Side-chain substitutions in an antibody Fv against a HigA family antidote

Target, an addiction module HigA family antidote from Bacteroidota (possibly one domain of it): MKRQMRNIHPGEILREEVIYANEISVTDAAEMLGISRQSLNKIIHEKSDITPEMSFRIAKVFGGTADIWANMQTKFNLQLAAEKTRELNLKPFDYKHSA

Starting Fv: VH: QVQLVQSGAEVKKPGASVKVSCKAFGYTSTNQLTHWVRQAPGQGLEWVGWIFSLVDLARYAQKFQGRVTMTRDTSISTAYMELSRLRSDDTAVYYCARRNLALFAPKERYWGQGTMVTVSS VL: DIQMTQSPSSVSASVGDRVTIACQASQSVTSYLNWYQQRPGKAPQLLIYKASRLQSGVPSRFSGSGSGTDFTLTINSLQPEDFATYYCQQHSGSGRTFGGGTKLEIK

The two are predicted to dock like this:
């Protein structure tokens, strides 16, 4: 049985596994990615999503695939959305009413 | 297994230039950050700069601005450091160090064997 | 460039001892601070990154702490292989700076 994992924003992975682990500054990493330091700070502090375009930039410069980065962001957003929608009183469509 | 092999020892006169090479064997990625660090005999470590292999981007320590140029030839997995207007206090062992920036790759750091550069009149 | 001051410059200790090495930056480097180990005749090796995070394969007897300008490397229960020179290094801007080093010698 797998242990319950917390919801991990891909910005944490970029911050920890790429920037910190590789001894580069946020300024240097932003220049490598061709974006502003401010934009990168938002991502690594989990204030902005990694967009599909950013997924390709990150994959090209730091590795992985755009799919890996995009999927991490999608998984984070789905888990957040699931938490938010749990208290809604939504009812399944009854498709078993056949004539 | 990654291995960095540097060019051989050099003896230079003051005012000359030296170009040290650092060739990587066993790398599977082109996304390399190569640092250059020197150590004068009996002294501590001193960072010279780094060069990134994927884009033309380098950073140099302020002490070396205007005297150092770092380049690379990705087709032969080789990085270069050229230091000009040499002085006797540039005598040191020059190390290259590389790491793969690839995501989910091992976070190992690899060092070359060092290149002794002696500047004497 | 940010200057890094290490103390002490050397320390003598016995196997099993606890050793603490200090590093001070001339201005805040936040947590962009590494510790390196260099054994005689060898290239340096990374021990600690981001002030307190152990590099893969580094024994848990090594630990780092601090932020801003004051940092500490601690070695608990010193082993024979730990006798080496230790360097801190900052990377908060586009540049890097090593401290002067601390030589750890067997008593």
């Amino acid at each position: 049985m797998k242990r319950q994992m917390r919801n991990i924003h891909p910005g944490e992975i970029l911050r920890e596994e790429v920037i910190y682990a590789n001894e580069i500054s946020v300024t240097d990493a932003a220049e490598m990615l061709g974006i502003s330091r401010q934009s990168l700070n938002k991502i690594i502090h989990e204030k902005s999503d990694i967009t599909p375009e950013m997924s390709f930039r990150i994959a090209k410069v730091f590795g992985g695939t755009a799919d890996i980065w995009a999927n991490m962001q999608t998984k984070f957003n789905l888990q957040l959305a699931a938490e938010k929608t749990r208290e809604l009183n939504l009812k399944p469509f009854d498709y078993k009413h056949s004539a | 297994q990654v291995q960095l092999v540097q060019s051989g020892a050099e003896v230079k006169k003051p005012g000359a230039s030296v170009k040290v090479s650092c060739k990587a064997f066993g790398y599977t990625s082109t996304n390399q950050l190569t640092h250059w660090v020197r150590q004068a005999p009996g002294q501590g470590l001193e960072w010279v700069g780094w060069i990134f292999s994927l884009v033309d981007l380098a950073r140099y320590a302020q002490k070396f601005q205007g005297r150092v140029t770092m380049t690379r030839d990705t087709s032969i997995s080789t990085a270069y450091m050229e230091l000009s207007r040499l002085r006797s206090d540039d005598t040191a062992v020059y190390y290259c160090a590389r790491r793969n920036l690839a995501l989910f790759a091992p976070k190992e750091r690899y060092w070359g064997q060092g290149t002794m550069v002696t500047v004497s009149s | 460039d940010i200057q890094m001051t290490q103390s002490p410059s050397s320390v003598s200790a016995s196997v099993g001892d606890r050793v603490t090495i200090a590093c001070q930056a001339s201005q805040s480097v936040t947590s962009y601070l590494n510790w390196y180990q260099q054994r005689p005749g060898k290239a340096p090796q990374l021990l600690i990154y981001k002030a307190s995070r152990l590099q893969s394969g580094v024994p848990s007897r090594f630990s780092g702490s601090g932020s801003g300008t004051d940092f500490t490397l601690t070695i608990n229960s010193l082993q024979p292989e730990d006798f080496a020179t230790y360097y801190c290094q900052q990377h908060s801007g586009s540049g890097r700076t090593f401290g002067g080093g601390t030589k750890l010698e067997i008593k």

Residues are numbered sequentially along each chain, not by an antibody scheme. Antibody residues carry VH or VL, and all others belong to the target. Every structure and every change in binding came from prediction, not measurement.

The site was largely helical. The target's M32, V61 and F62 offered a hydrophobic surface to the VH loops, while Y20 faced VL. The acidic E16, D28 and E31 lay in helices and E23 in a loop, each paired with an antibody arginine. Each trial altered the template, meaning the best design up to that point.

Trial 1, VH L57K in CDR-H2, left predicted binding about the same. The leucine had rested against E31 and M32, whereas the lysine reached only E31. This position's contact with M32 seemed dispensable, and the template was unchanged.

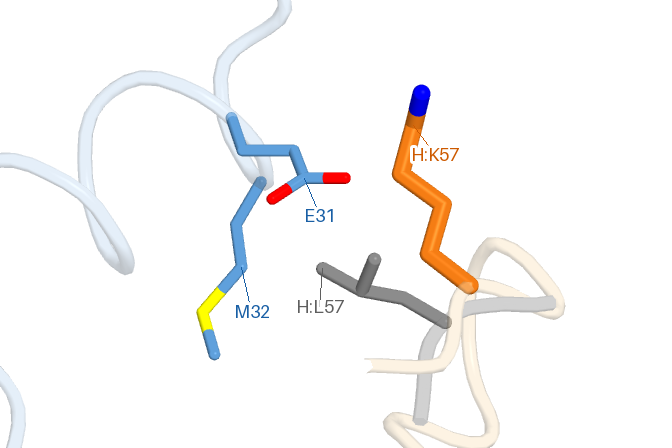
VH L57K beside E31 and M32, with the old side chain gray, the new one orange and target residues blue. The close-ups each come from a single predicted structure, whose polar contacts are dashed; the text counts only contacts that most of the models share.

Trial 2 made VH R109M in CDR-H3, and the modelled interface held steady. Methionine gave up the arginine's salt bridge to E23 and hydrogen bond to the A21 backbone. New contacts, including VH R99 against E23, may have compensated. The substitution was not kept.

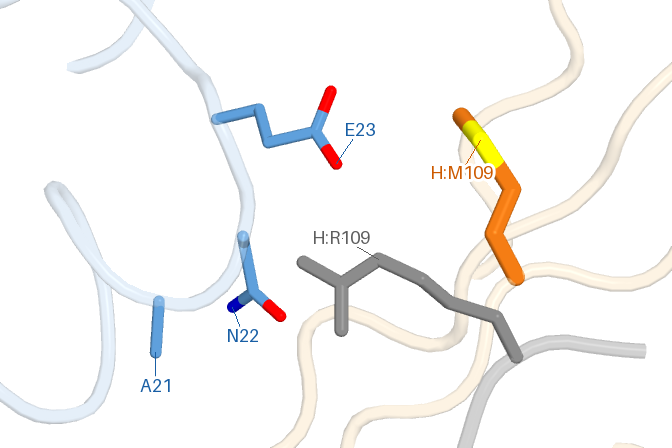
VH R109M with A21, N22 and E23.

In trial 3, VH R59E in CDR-H2 caused a large predicted loss. The arginine had formed a salt bridge with E31. The variant could not be placed reliably, so its contacts were unknown, but putting an acid opposite an acid plausibly turned attraction into repulsion.

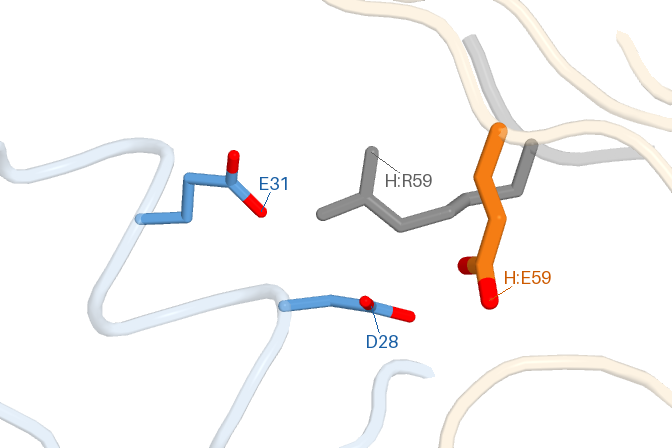
VH R59E with D28 and E31.

Trial 4, VH A102L in CDR-H3, brought a predicted gain. Alanine had only grazed F62 and G63, but leucine settled against F62. Nearby, VH L101 and VH K107 gained hydrogen bonds to N22, and VH L103 reached E17. The larger nonpolar side chain probably filled space beside the aromatic ring and helped seat the loop. This variant became the template.

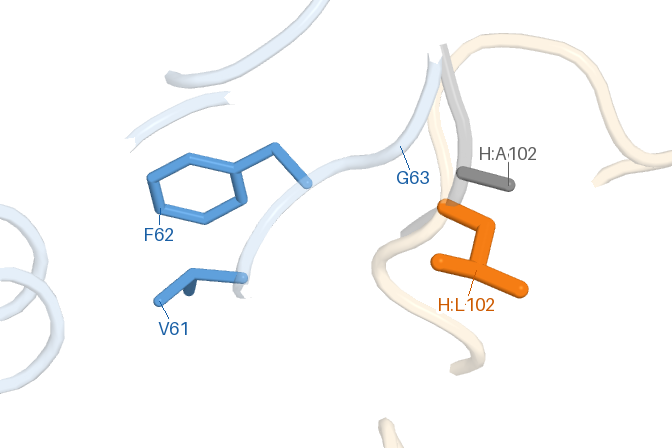
VH A102L with V61, F62 and G63.

Trial 5 combined VH F52E in CDR-H2 with VH R109Y, and the modelled interface deteriorated sharply. The phenylalanine had covered M32 and V61, while glutamate retained only M32. The tyrosine lacked the arginine's bonds to A21 and E23. The antibody also shifted, and VH L33 and VH L101 lost hydrophobic contacts. A charge against nonpolar surface was a likely cost, though the two substitutions could not be judged separately.

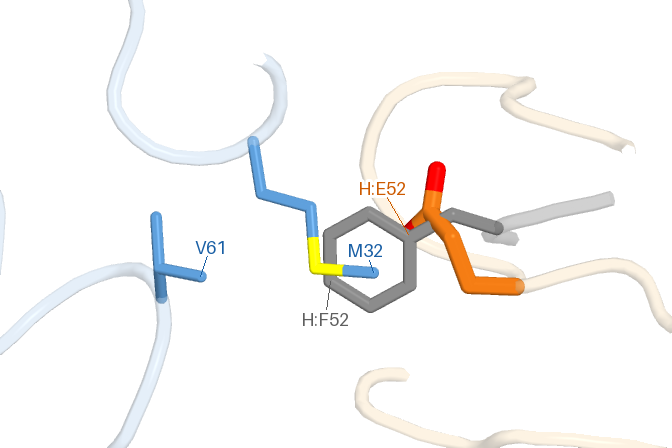
VH F52E with M32 and V61.

Trial 6 introduced VH L101Q in CDR-H3, at a predicted loss. Leucine had fitted against N22, M32 and F62, whereas glutamine only brushed the target. The backbone hydrogen bond between VH L103 and F62 also disappeared. A polar amide apparently suited this mostly hydrophobic spot poorly.

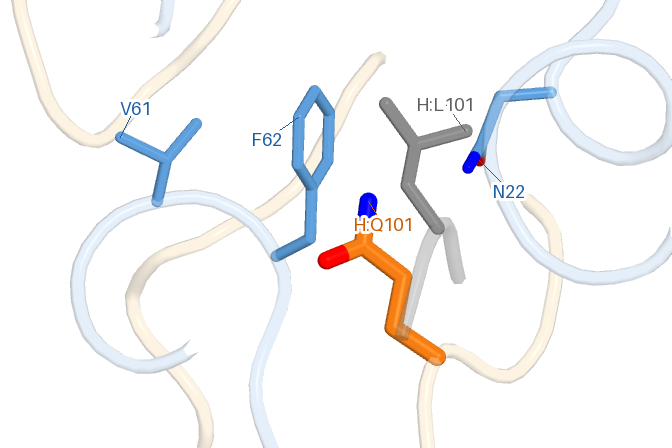
VH L101Q with N22, V61 and F62, the old binder superimposed on the new pose.

With VH V55D in CDR-H2, trial 7 improved the modelled interface. Neither valine nor aspartate touched the target consistently. Elsewhere, VH F104 met I68 and VL H91 gained a hydrogen bond to the I24 backbone, but no direct contact explained the result. The substitution joined VH A102L in the template.

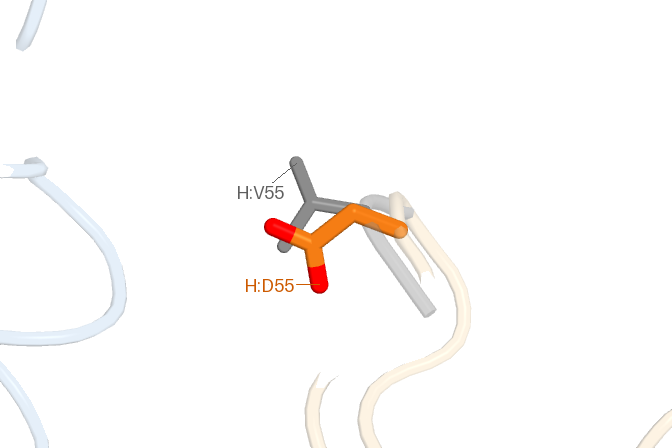
VH V55D, with no target residue near enough to draw.

Trial 8 paired VH F52D with VH R59H and gave a predicted loss. The short aspartate left V61 and scarcely reached M32, while histidine replaced the salt bridge to E31 with a hydrogen bond. Thinner hydrophobic packing, weaker charge pairing or both could have been responsible.

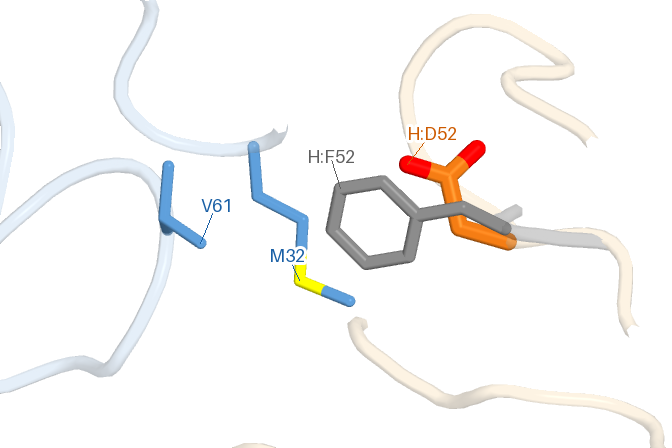
VH F52D with M32 and V61.

Trial 9 tested VH F52Y together with VL R96V in CDR-L3, and the predicted loss was large. Tyrosine stayed on M32 but lost V61. Valine could reproduce neither the arginine's hydrogen bond to the E23 backbone nor its salt bridge to D28. Although phenylalanine to tyrosine is usually a mild change, its share of this loss was unknown.

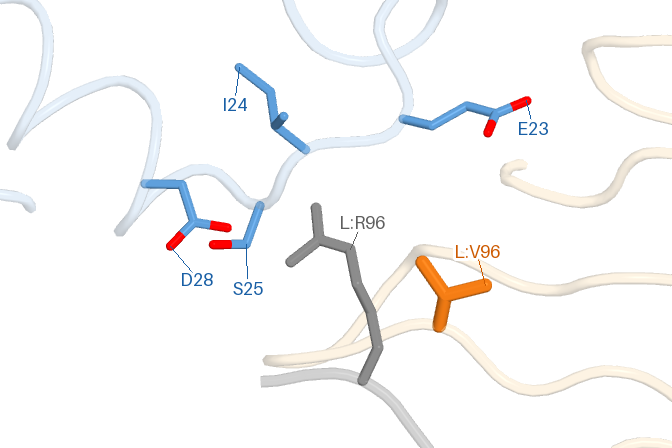
VL R96V with E23, I24, S25 and D28.

In trial 10, VL R96P alone made the modelled interface deteriorate. The same bonds to E23 and D28 vanished, and VH L101 came away from N22. VH R59 picked up a salt bridge to D28, evidently without making up the difference. The position seemed to favor a long, positively charged hydrogen-bond donor, though proline may also have constrained the loop.

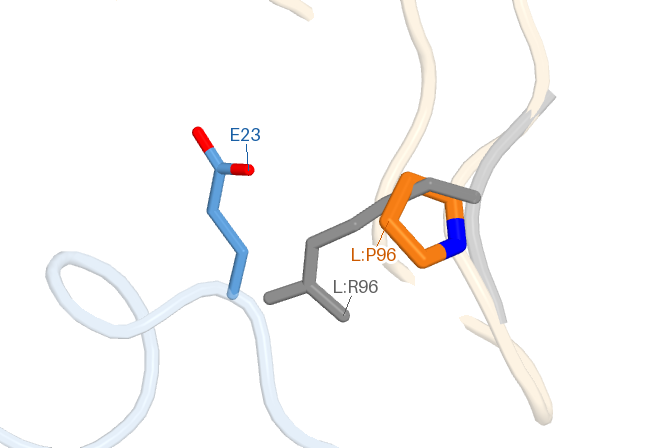
VL R96P with E23, the old binder superimposed on the new pose.

Trial 11 repeated VH R109M on the current template, this time with a predicted loss. The bonds to A21 and E23 went again, now along with packing by VH L54, VH L101 and VH L103, and no new contacts appeared. Set beside trial 2, this suggested that the cost of a substitution depended on the rest of the interface.

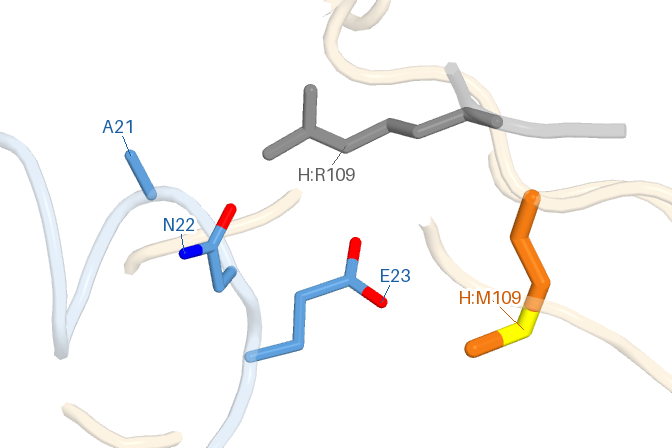
VH R109M with A21, N22 and E23.

Trial 12 made VH N100H in CDR-H3, and the modelled interface deteriorated. Both side chains merely skimmed N22. However, VH L102 lost F62, and VH L103 lost I13 and E17, so the bulkier ring may have acted by disturbing the loop's shape.

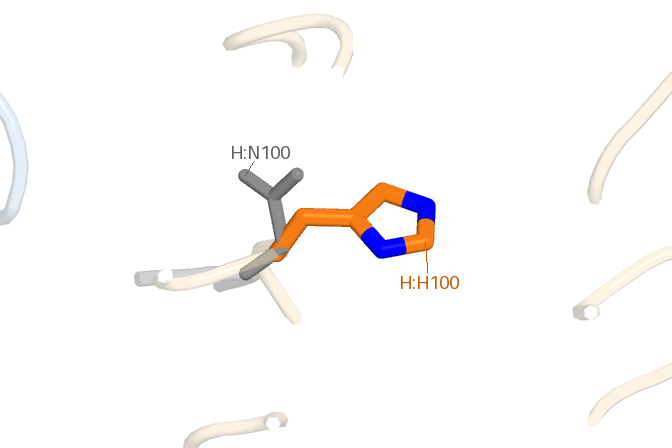
VH N100H, with no target residue near enough to draw.

Trial 13, VH L103I in CDR-H3, made no appreciable difference to predicted binding. Isoleucine lost I13 but still lay against E17, V18 and W69 and kept the backbone hydrogen bond with F62. Either aliphatic isomer appeared to fit, and the template retained leucine.

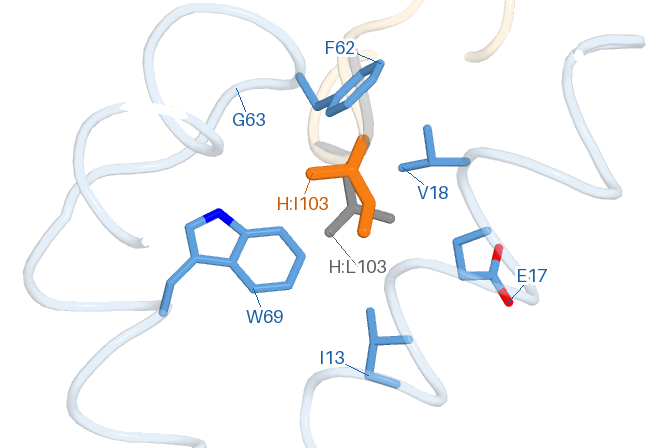
VH L103I with I13, E17, V18, F62, G63 and W69.

Trial 14 placed VL H91T in CDR-L3, and a large predicted loss followed. Histidine had lain against E23 and I24 and hydrogen-bonded to the I24 backbone. Threonine, presumably too short to span the gap, made no lasting contact. The hydrogen bond from VL Y36 to E23 was also lost, although VL N34 gained one.

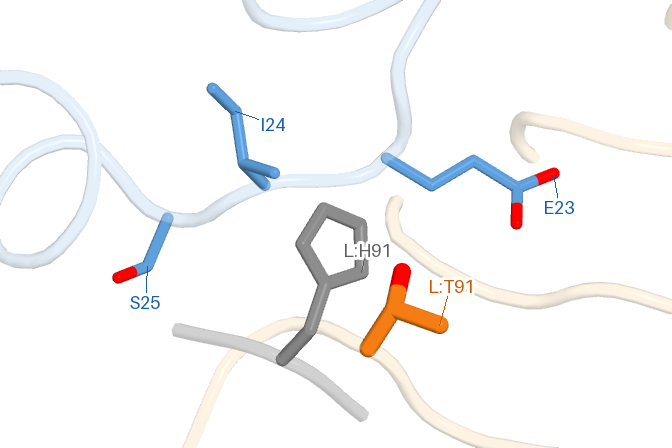
VL H91T with E23, I24 and S25.

Under VH R99G in CDR-H3, in trial 15, the modelled interface deteriorated greatly. Removing the side chain erased a salt bridge to E23, and VH L101 and VH L103 lost contact with F62 and E17, respectively. Glycine's flexibility may have added a looser loop to the cost of the missing charge.

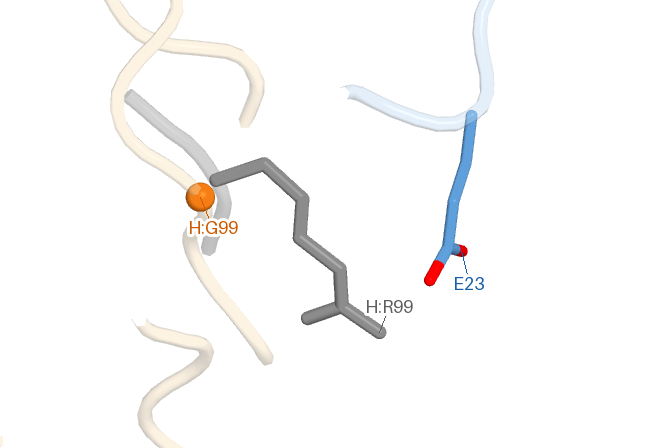
VH R99G with E23.

Trial 16 combined VH A58T in CDR-H2 with VL S92I in CDR-L3, for a predicted gain. VH position 58 had no stable target contact before or after. The isoleucine lightly touched T27 as well as S25, which serine had already grazed, and VH F104 left I68. These contacts did not explain the gain, and neither substitution could be credited alone. Both entered the template.

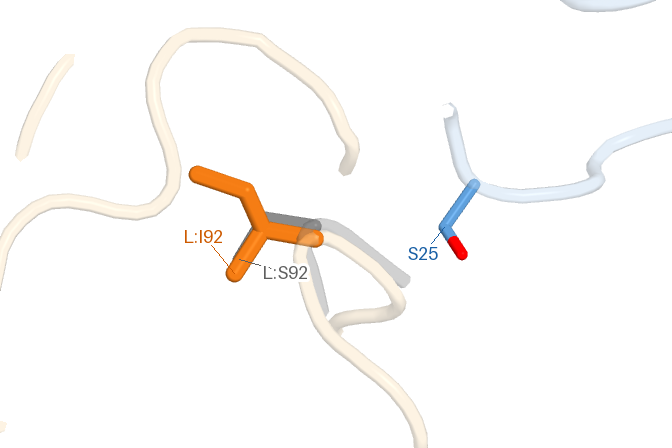
VL S92I with S25.

Trial 17 joined VH L103F to the framework substitution VL Y49P and produced a predicted loss. Phenylalanine kept the leucine's contacts and added I13, but proline abandoned the tyrosine's packing against Y20 and A21. That lost packing, or strain from proline in the framework, was a plausible cause, though neither substitution was tested alone.

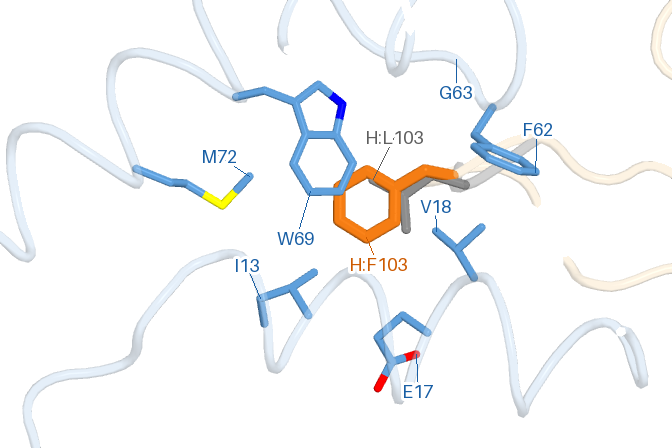
VH L103F with I13, E17, V18, F62, G63, W69 and M72.

The best design overall carried VH V55D, VH A58T, VH A102L and VL S92I. It showed a large predicted gain over the start, and its interface was modelled with moderate confidence.

Final Fv: VH: QVQLVQSGAEVKKPGASVKVSCKAFGYTSTNQLTHWVRQAPGQGLEWVGWIFSLDDLTRYAQKFQGRVTMTRDTSISTAYMELSRLRSDDTAVYYCARRNLLLFAPKERYWGQGTMVTVSS VL: DIQMTQSPSSVSASVGDRVTIACQASQSVTSYLNWYQQRPGKAPQLLIYKASRLQSGVPSRFSGSGSGTDFTLTINSLQPEDFATYYCQQHIGSGRTFGGGTKLEIK

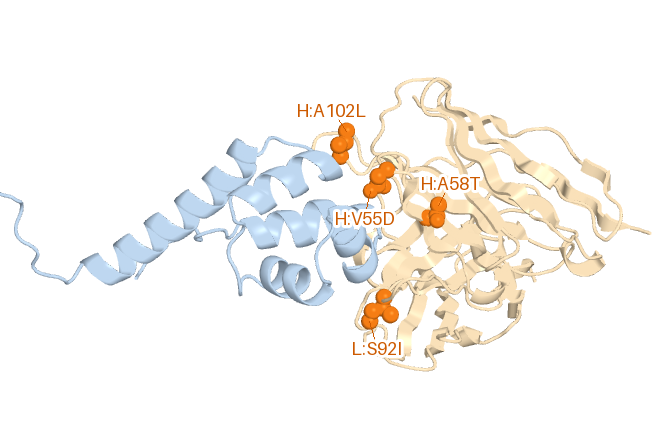
The whole final complex, with the target pale blue, the binder pale orange and side chains that differ from the start as orange spheres.

Taken together, the predictions favored nonpolar side chains over M32, V61 and F62. The clearest cases were the leucines VH L101 and VH L102. VH F52 covered the same surface, but was only replaced alongside other substitutions. At VH position 103, leucine or isoleucine served equally against V18 and W69.

Around the acidic residues, the predictions favored arginine: VH R59 facing E31, VH R99 facing E23, VL R96 reaching the E23 backbone and, depending on the template, VH R109 also facing E23. They also favored the histidine ring of VL H91 against E23 and I24. The changes they argued against were an acid opposite E31, polar side chains on the hydrophobic patch, short replacements for the residues holding the E23 loop, and substitutions that unsettled the packing of CDR-H3.